Interviewer: The target is a nuclear transport factor 2 family protein from Vibrio cholerae: MYDNLLYQKTKKYVEYFDRKDLDAIKSLLSESFKLIDPSVELVGKDKVLSYINEIFESVDKFGFKAVNVFVFHRVSVIEFKLTLGDTEIVGADIIDWDHQNKMKEMRAYLYQTAVYE

The starting design is a 67-residue minibinder: SRLARLRRQIRELERIFQNFLRRADRKAEEMGGDTGEGREERDWLSSLATSFFLAMLRYVLANYLAQ

This is the structural model for those sequences.
């Protein structure tokens, strides 16, 4: 039950982020949401939303697509492709969900892709 | 060419960075400009813009050098 619900919410997060829907993203976050990525470590829903909004509003050509989504217990993993103009960025988001089914923490990692095959 | 693509990517990241900084300046003005809250907001958002730009630049350069 929770795996299916959190899987659907994870897919919704991908959709919301892709279309820059800040209010929809806000509905998924806990008040103490923590974001850790290569750029920042931010604690608090409002600070994270401010950061995300500035990226949304500063980028003309933006996209966010999931290559894979996995959910195990209360953890989601998104293998993603992020588009910032002519730059494609590949990585993974790890999401911890709280018991109110809100995102408690996200850890983002980026990968090199060109040499490894 | 690979170098031409890299130059386009860097130029675009610079454009994003400048947009972020312009928005930080506008938001600071809305919150009092060079006084208290406005200055704190500008410093915070400028720091975020810089961290974002450096992280993305590092990513792009690492991929270029790995090829």
């Amino acid at each position: 039950m929770y795996d299916n619900l959190l899987y659907q919410k994870t897919k919704k997060y991908v959709e919301y982020f892709d279309r820059k829907d800040l209010d929809a993203i806000k509905s998924l976050l806990s008040e103490s949401f923590k974001l850790i990525d290569p750029s920042v470590e931010l604690v608090g829903k409002d600070k994270v939303l401010s950061y995300i909004n500035e990226i949304f509003e500063s980028v003309d050509k933006f996209g966010f697509k999931a290559v894979n989504v996995f959910v195990f217990h209360r953890v989601s993993v998104i293998e993603f492709k992020l588009t910032l103009g002519d730059t494609e960025i590949v990585g993974a988001d790890i999401i911890d969900w709280d018991h109110q089914n809100k995102m408690k923490e996200m850890r983002a990692y980026l990968y090199q892709t060109a040499v490894y095959e | 060419s690979r170098l031409a693509r890299l130059r386009r990517q860097i130029r675009e990241l610079e454009r994003i960075f400048q947009n972020f900084l312009r928005r930080a300046d506008r938001k600071a003005e809305e919150m009092g400009g060079d006084t208290g809250e406005g200055r704190e907001e500008r410093d915070w958002l400028s720091s975020l813009a810089t961290s974002f730009f450096l992280a993305m630049l590092r990513y792009v350069l690492a991929n270029y050098l790995a090829q």

Where do they meet?

Designer: The binder's first helix lies along the target's helical E54 to S58 and reaches its loop at G85 and D86. The second covers hydrophobic target residues, including L42, I55, L84, I89 and L110. These structures and all the outcomes come from prediction, with no binding measured.

Interviewer: What does N19T do in the first helix?

Designer: It ranks far worse. N19 rests against the target's S58 and hydrogen-bonds to its backbone, whereas the mutant cannot be placed reliably. Threonine may be too short to make that bond.

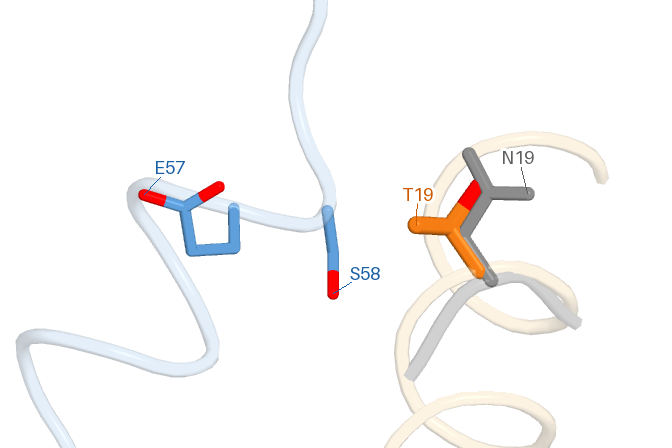
N19T overlaid on the parent pose near target E57 and S58, with the old side chain gray, the new orange and target residues blue. Throughout, dashed lines are the polar contacts of just the one model drawn; only those that persist from model to model count as bonds in the text.

Interviewer: And S51N with Y59N, in the second helix?

Designer: That mutant is a much poorer predicted binder, with no dependable pose. S51 touches target S39, while Y59 lies against target I89 and L110 and hydrogen-bonds to the backbone of V90 and Y111. Losing tyrosine's reach is a plausible cause, though either mutation could contribute.

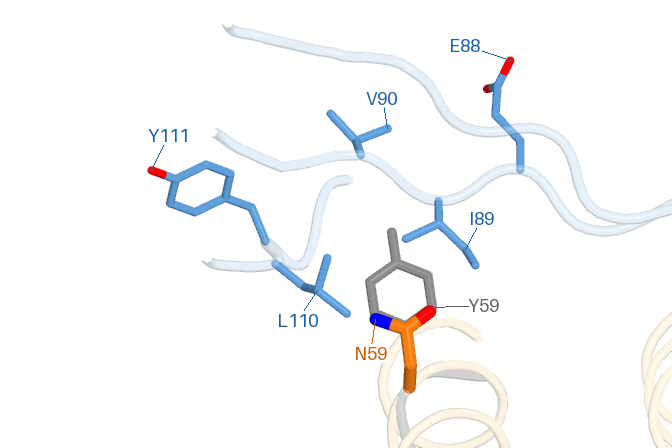
Y59N superimposed on the parent pose beside target I89, V90, L110 and Y111.

Interviewer: What about Q9N with F52Y?

Designer: The pair is computed to be strongly unfavorable, and its placement is uncertain. Q9 only grazes target D86 and T87, but F52 nestles against target I55 and L84. An added hydroxyl may be costly in such greasy surroundings.

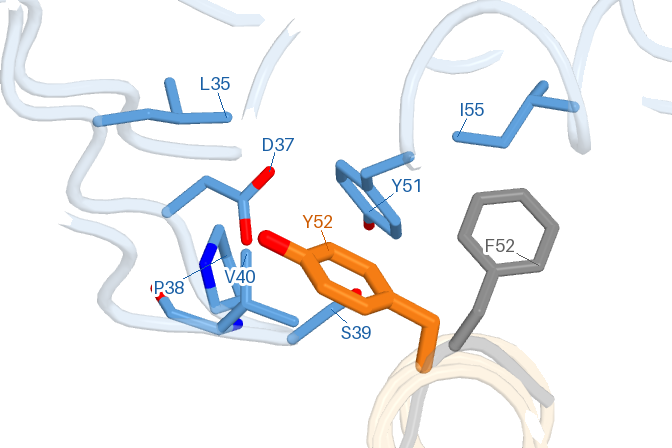
F52Y overlaid on the parent pose near target P38, S39, Y51 and I55.

Interviewer: How do A4E and E12S fare together?

Designer: They rank far better, and this mutant becomes the parent sequence. Position 4 has no lasting target contact either way. E12 touches target G85 and hydrogen-bonds to the backbone of D86, but brings two negative charges together. Serine keeps the backbone bond and settles against D86, so relief of repulsion is the likely explanation, although E12S is not isolated. The binder's R15 also gains a salt bridge to target D60, and its V60 meets target T87.

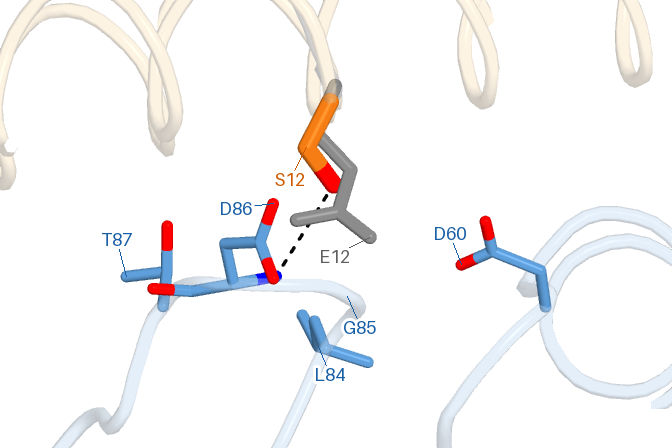
E12S beside target D60, G85, D86 and T87.

Interviewer: What happens with R15K on that background?

Designer: It ranks about the same, so the parent sequence keeps arginine. Both side chains form a salt bridge with target D60, suggesting that either positive group serves.

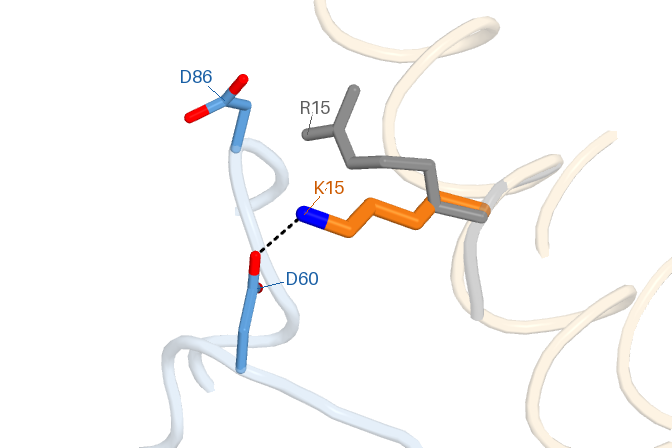
R15K with target D60 and D86.

Interviewer: And R15Y with F20Y?

Designer: This is a far poorer predicted binder, without a trustworthy pose. Tyrosine cannot replace R15's charge pairing with target D60. F20, also in the first helix, leans on target E54 and hydrogen-bonds through its own backbone to target S58. The two effects cannot be separated.

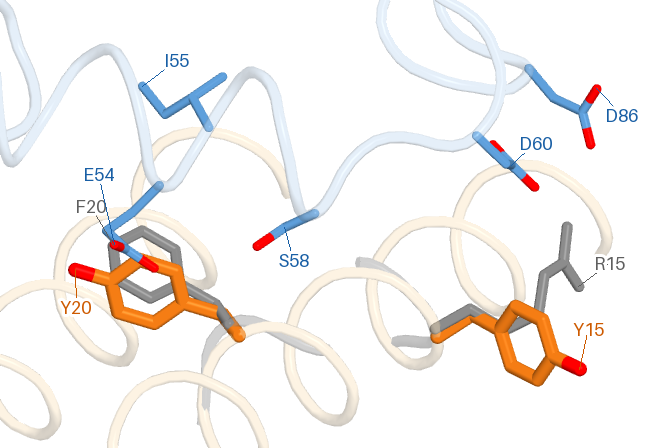
R15Y and F20Y overlaid on the parent pose near target E54, S58, D60 and D86.

Interviewer: What does F20N do alone?

Designer: It ranks far worse, and the binder's position becomes unclear. Asparagine could still offer a backbone bond to target S58, so the loss may reflect missing nonpolar bulk against target E54, or asparagine's weak preference for helices.

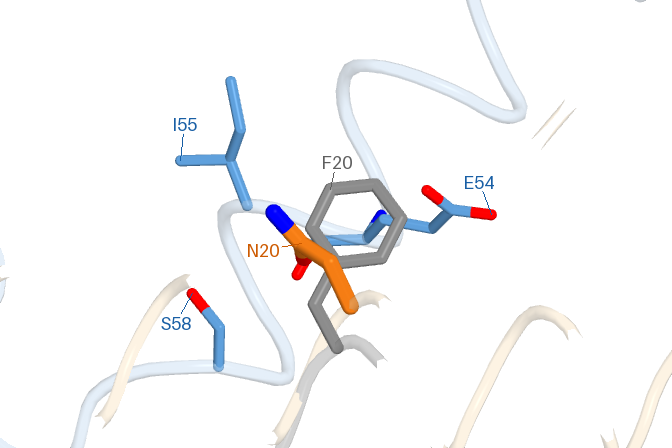
F20N beside target E54, I55 and S58.

Interviewer: How about L48A, in the second helix?

Designer: It is computed to be highly unfavorable. Leucine fits against target L42 and Y51, and with alanine no convincing complex emerges. A methyl group probably leaves that hydrophobic patch uncovered.

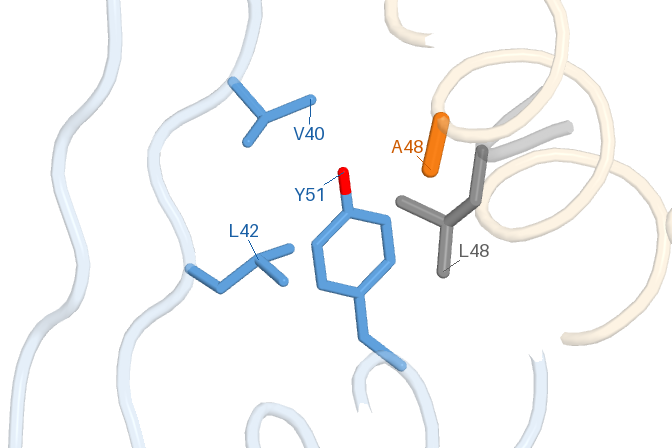
L48A with target V40, L42 and Y51.

Interviewer: And L45S with F52Y?

Designer: The mutant ranks far worse and has no reliable placement. L45 only brushes target E54, while F52 contacts target I55 and L84. Both mutants containing F52Y fare badly, which casts suspicion on the hydroxyl, but each carries another mutation.

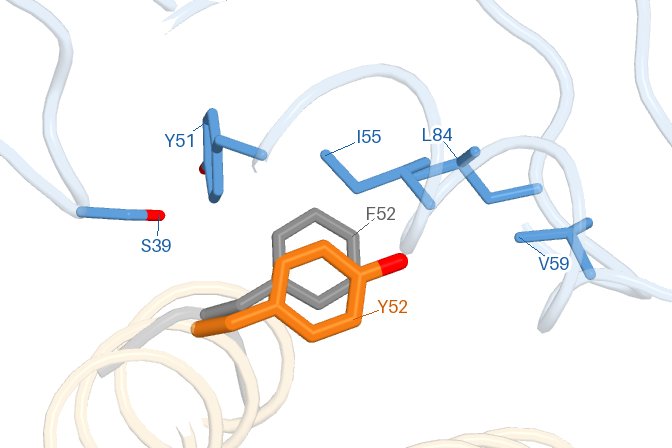
F52Y superimposed on the parent pose among target S39, Y51, I55 and L84.

Interviewer: What comes of Y59V?

Designer: A much poorer predicted binder. Valine still touches target I89 and L110, and the binder's M56 now reaches L110 too, but the hydrogen bonds to the target backbone at V90 and Y111 disappear. Hydrophobic contact alone seems unable to replace tyrosine's ring and hydroxyl.

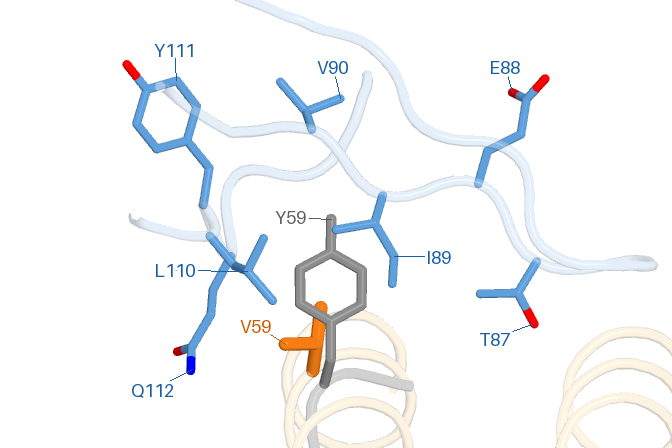
Y59V beside target I89, V90, L110 and Y111.

Interviewer: Back in the first helix, what about S12L?

Designer: It is computed to be very unfavorable, leaving the pose unresolved. Leucine lacks the hydroxyl that serine offers the backbone of target D86, and its bulk may crowd that loop.

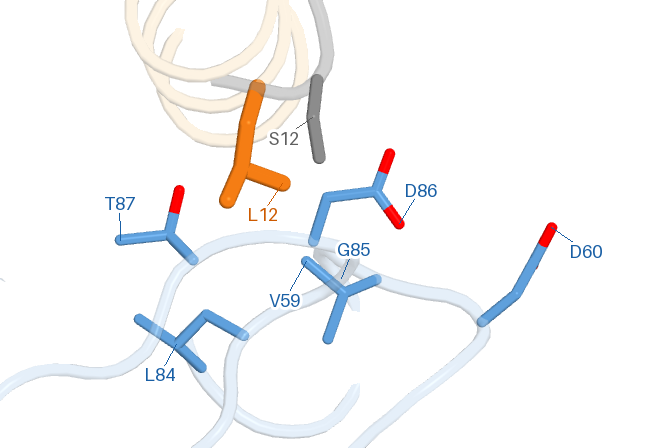
S12L near target L84, G85, D86 and T87.

Interviewer: And M56I with Q67S?

Designer: Together they rank far worse. M56 spans target L84 and I89, whereas isoleucine retains only I89, perhaps because it is shorter and branches near the backbone. At the binder's tail, serine also loses Q67's contact with target V115. Either loss could matter.

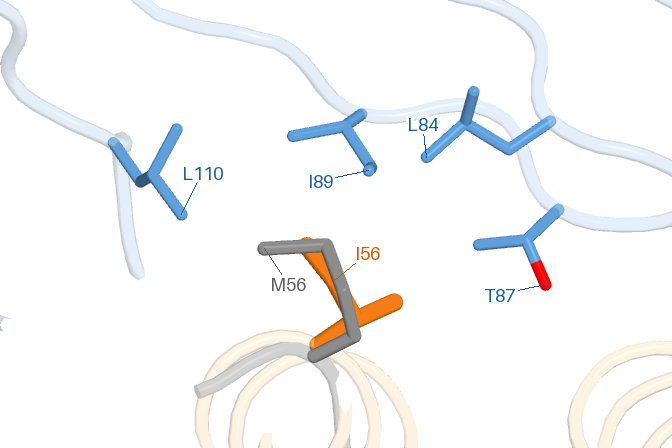
M56I with target L84, T87, I89 and L110.

Interviewer: How does S12T with L65A compare?

Designer: It is a far poorer predicted binder. Threonine touches target G85 and hydrogen-bonds to D86, but serine's bond to the backbone there is gone, as is the contact between binder V60 and target T87. The extra methyl may shift the fit. Position 65 has no persistent target contact before or after, though an indirect effect remains possible.

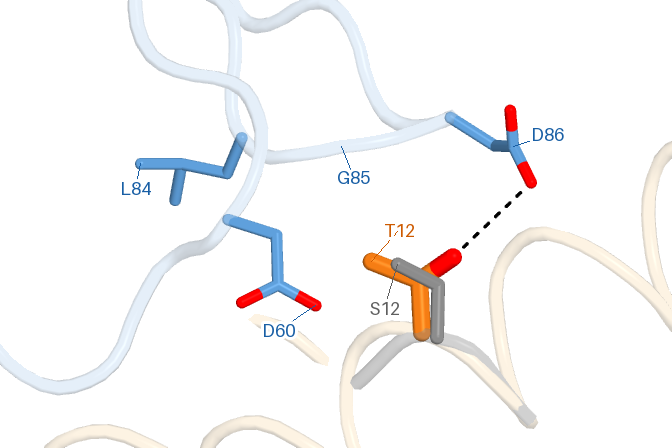
S12T beside target D60, G85 and D86.

Interviewer: What about R15E with M56L?

Designer: That mutant ranks worse. Glutamate replaces the salt bridge to target D60 with a meeting of like charges, while leucine preserves the contacts with target L84 and I89. The charge reversal is therefore the likelier cause.

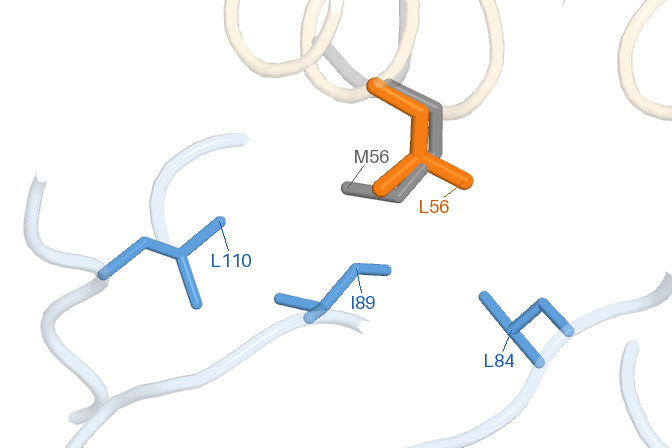
M56L near target L84, I89 and L110.

Interviewer: And W44F with Y59L?

Designer: The combination is computed to be strongly unfavorable. W44 lies against target K47 and S50; phenylalanine keeps K47 but trades S50 for L42. Leucine at 59 touches target I89, L110 and Y111 without making the backbone hydrogen bonds. That echoes Y59V, though W44F may share responsibility.

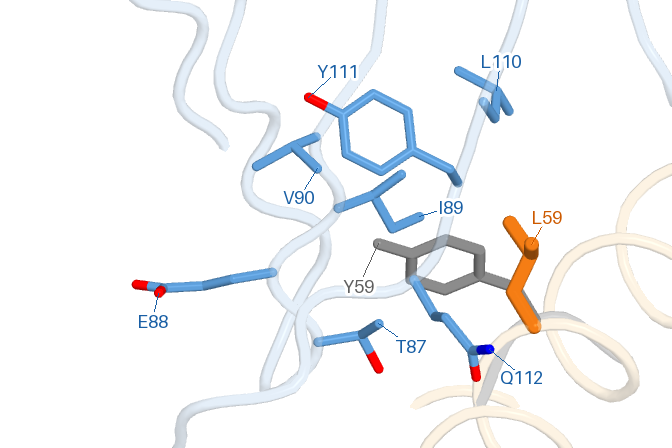
Y59L among target I89, V90, L110 and Y111.

Interviewer: What do R15A and R23M do?

Designer: They rank far worse, with no credible docking arrangement. R15 pairs with target D60, and R23 pairs with target E54 while resting on E57. Removing both positive charges probably leaves the first helix poorly matched to this acidic surface.

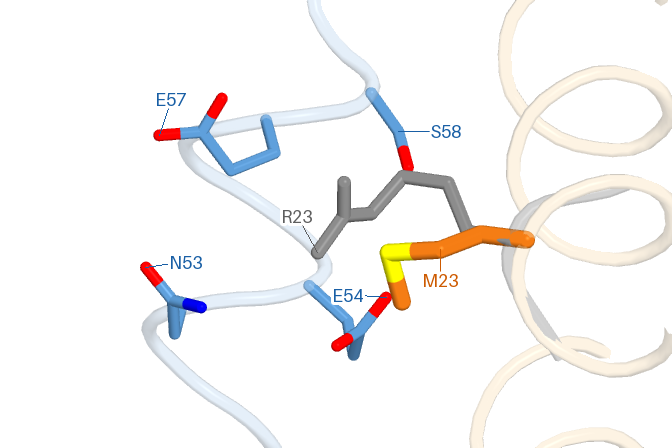
R23M overlaid on the parent pose near target E54, E57 and S58.

Interviewer: How about F20M?

Designer: It is a better predicted binder and becomes the parent sequence. Methionine only skims target E54, I55 and S58, where phenylalanine has firmer contact with E54 and a backbone bond to S58. Meanwhile, binder L45 gains contact with target E54, and binder F52 with target S39. The local contacts don't explain the gain, but a flexible nonpolar chain may let the second helix settle closer.

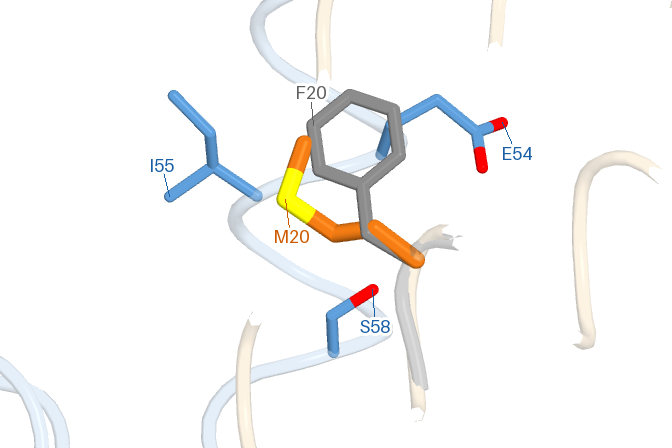
F20M beside target E54, I55 and S58.

Interviewer: From there, what about M20L with Y59Q?

Designer: The pair is computed to be very unfavorable, and the pose is doubtful. Leucine replaces methionine's light touch on the target helix with a branched chain. Glutamine lacks Y59's ring for target I89 and L110, and probably its reach to the backbone of V90 and Y111.

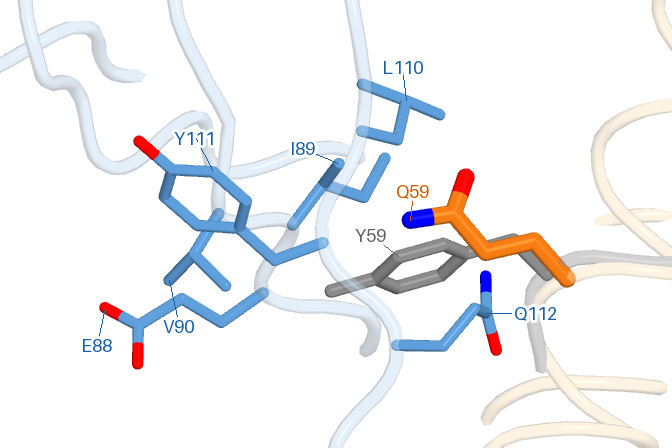
Y59Q superimposed on the parent pose beside target I89, V90, L110 and Y111.

Interviewer: And S12Y with M20L?

Designer: It ranks far worse and cannot be positioned with confidence. Tyrosine may be too large for serine's place against target D86, consistent with S12L. M20L never appears alone, so its own effect is unknown.

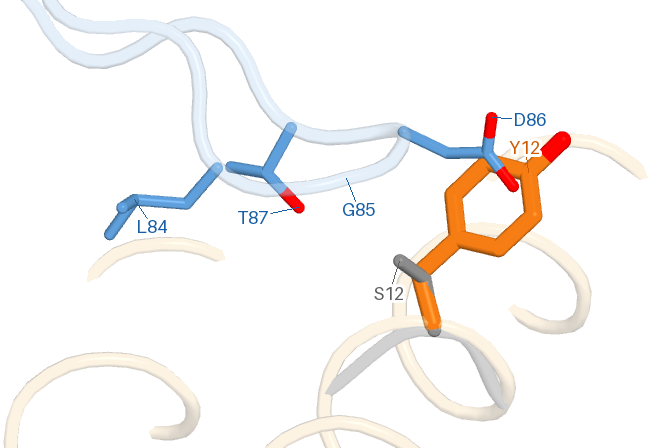
S12Y overlaid on the parent pose near target G85, D86 and T87.

Interviewer: Which design ranks best overall?

Designer: The one carrying A4E, E12S and F20M, which ranks far better than the start: SRLERLRRQIRSLERIFQNMLRRADRKAEEMGGDTGEGREERDWLSSLATSFFLAMLRYVLANYLAQ

Its interface is confidently predicted. Here the binder's R15 forms its salt bridge with target D86 rather than D60, and its K27 joins R23 in pairing with target E54.

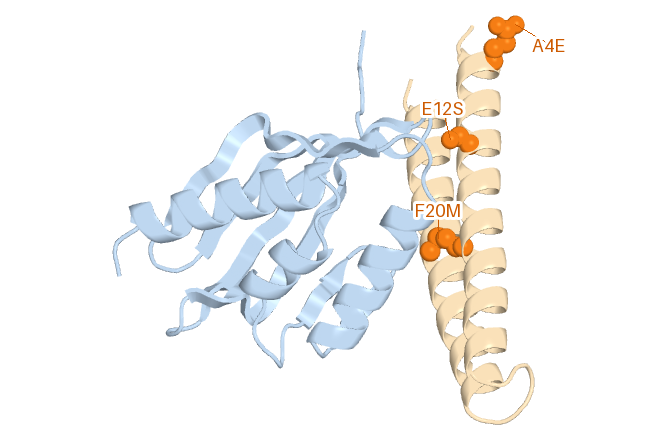
The whole final complex, with the target pale blue, the binder pale orange and side chains that differ from the start as orange spheres.

Interviewer: So what does this target want from a binder?

Designer: On the first helix, the predictions favor a small, neutral hydrogen-bonding residue at 12, with serine meeting the backbone of target D86, and asparagine at 19 for the backbone of target S58. They favor positive charges at 15 and 23 facing the target's acidic residues, and flexible, nonpolar methionine at 20.

On the second helix, they favor a hydrophobic face of W44, L48, F52 and M56, although only L48 is examined alone. Tyrosine at 59 appears to anchor that face by combining nonpolar contact with hydrogen bonds to the target's strands. They argue against negative charge near target D60 and D86, bulk at binder position 12, asparagine at 20, shrinking L48, replacing Y59 and, less certainly, adding a hydroxyl to F52.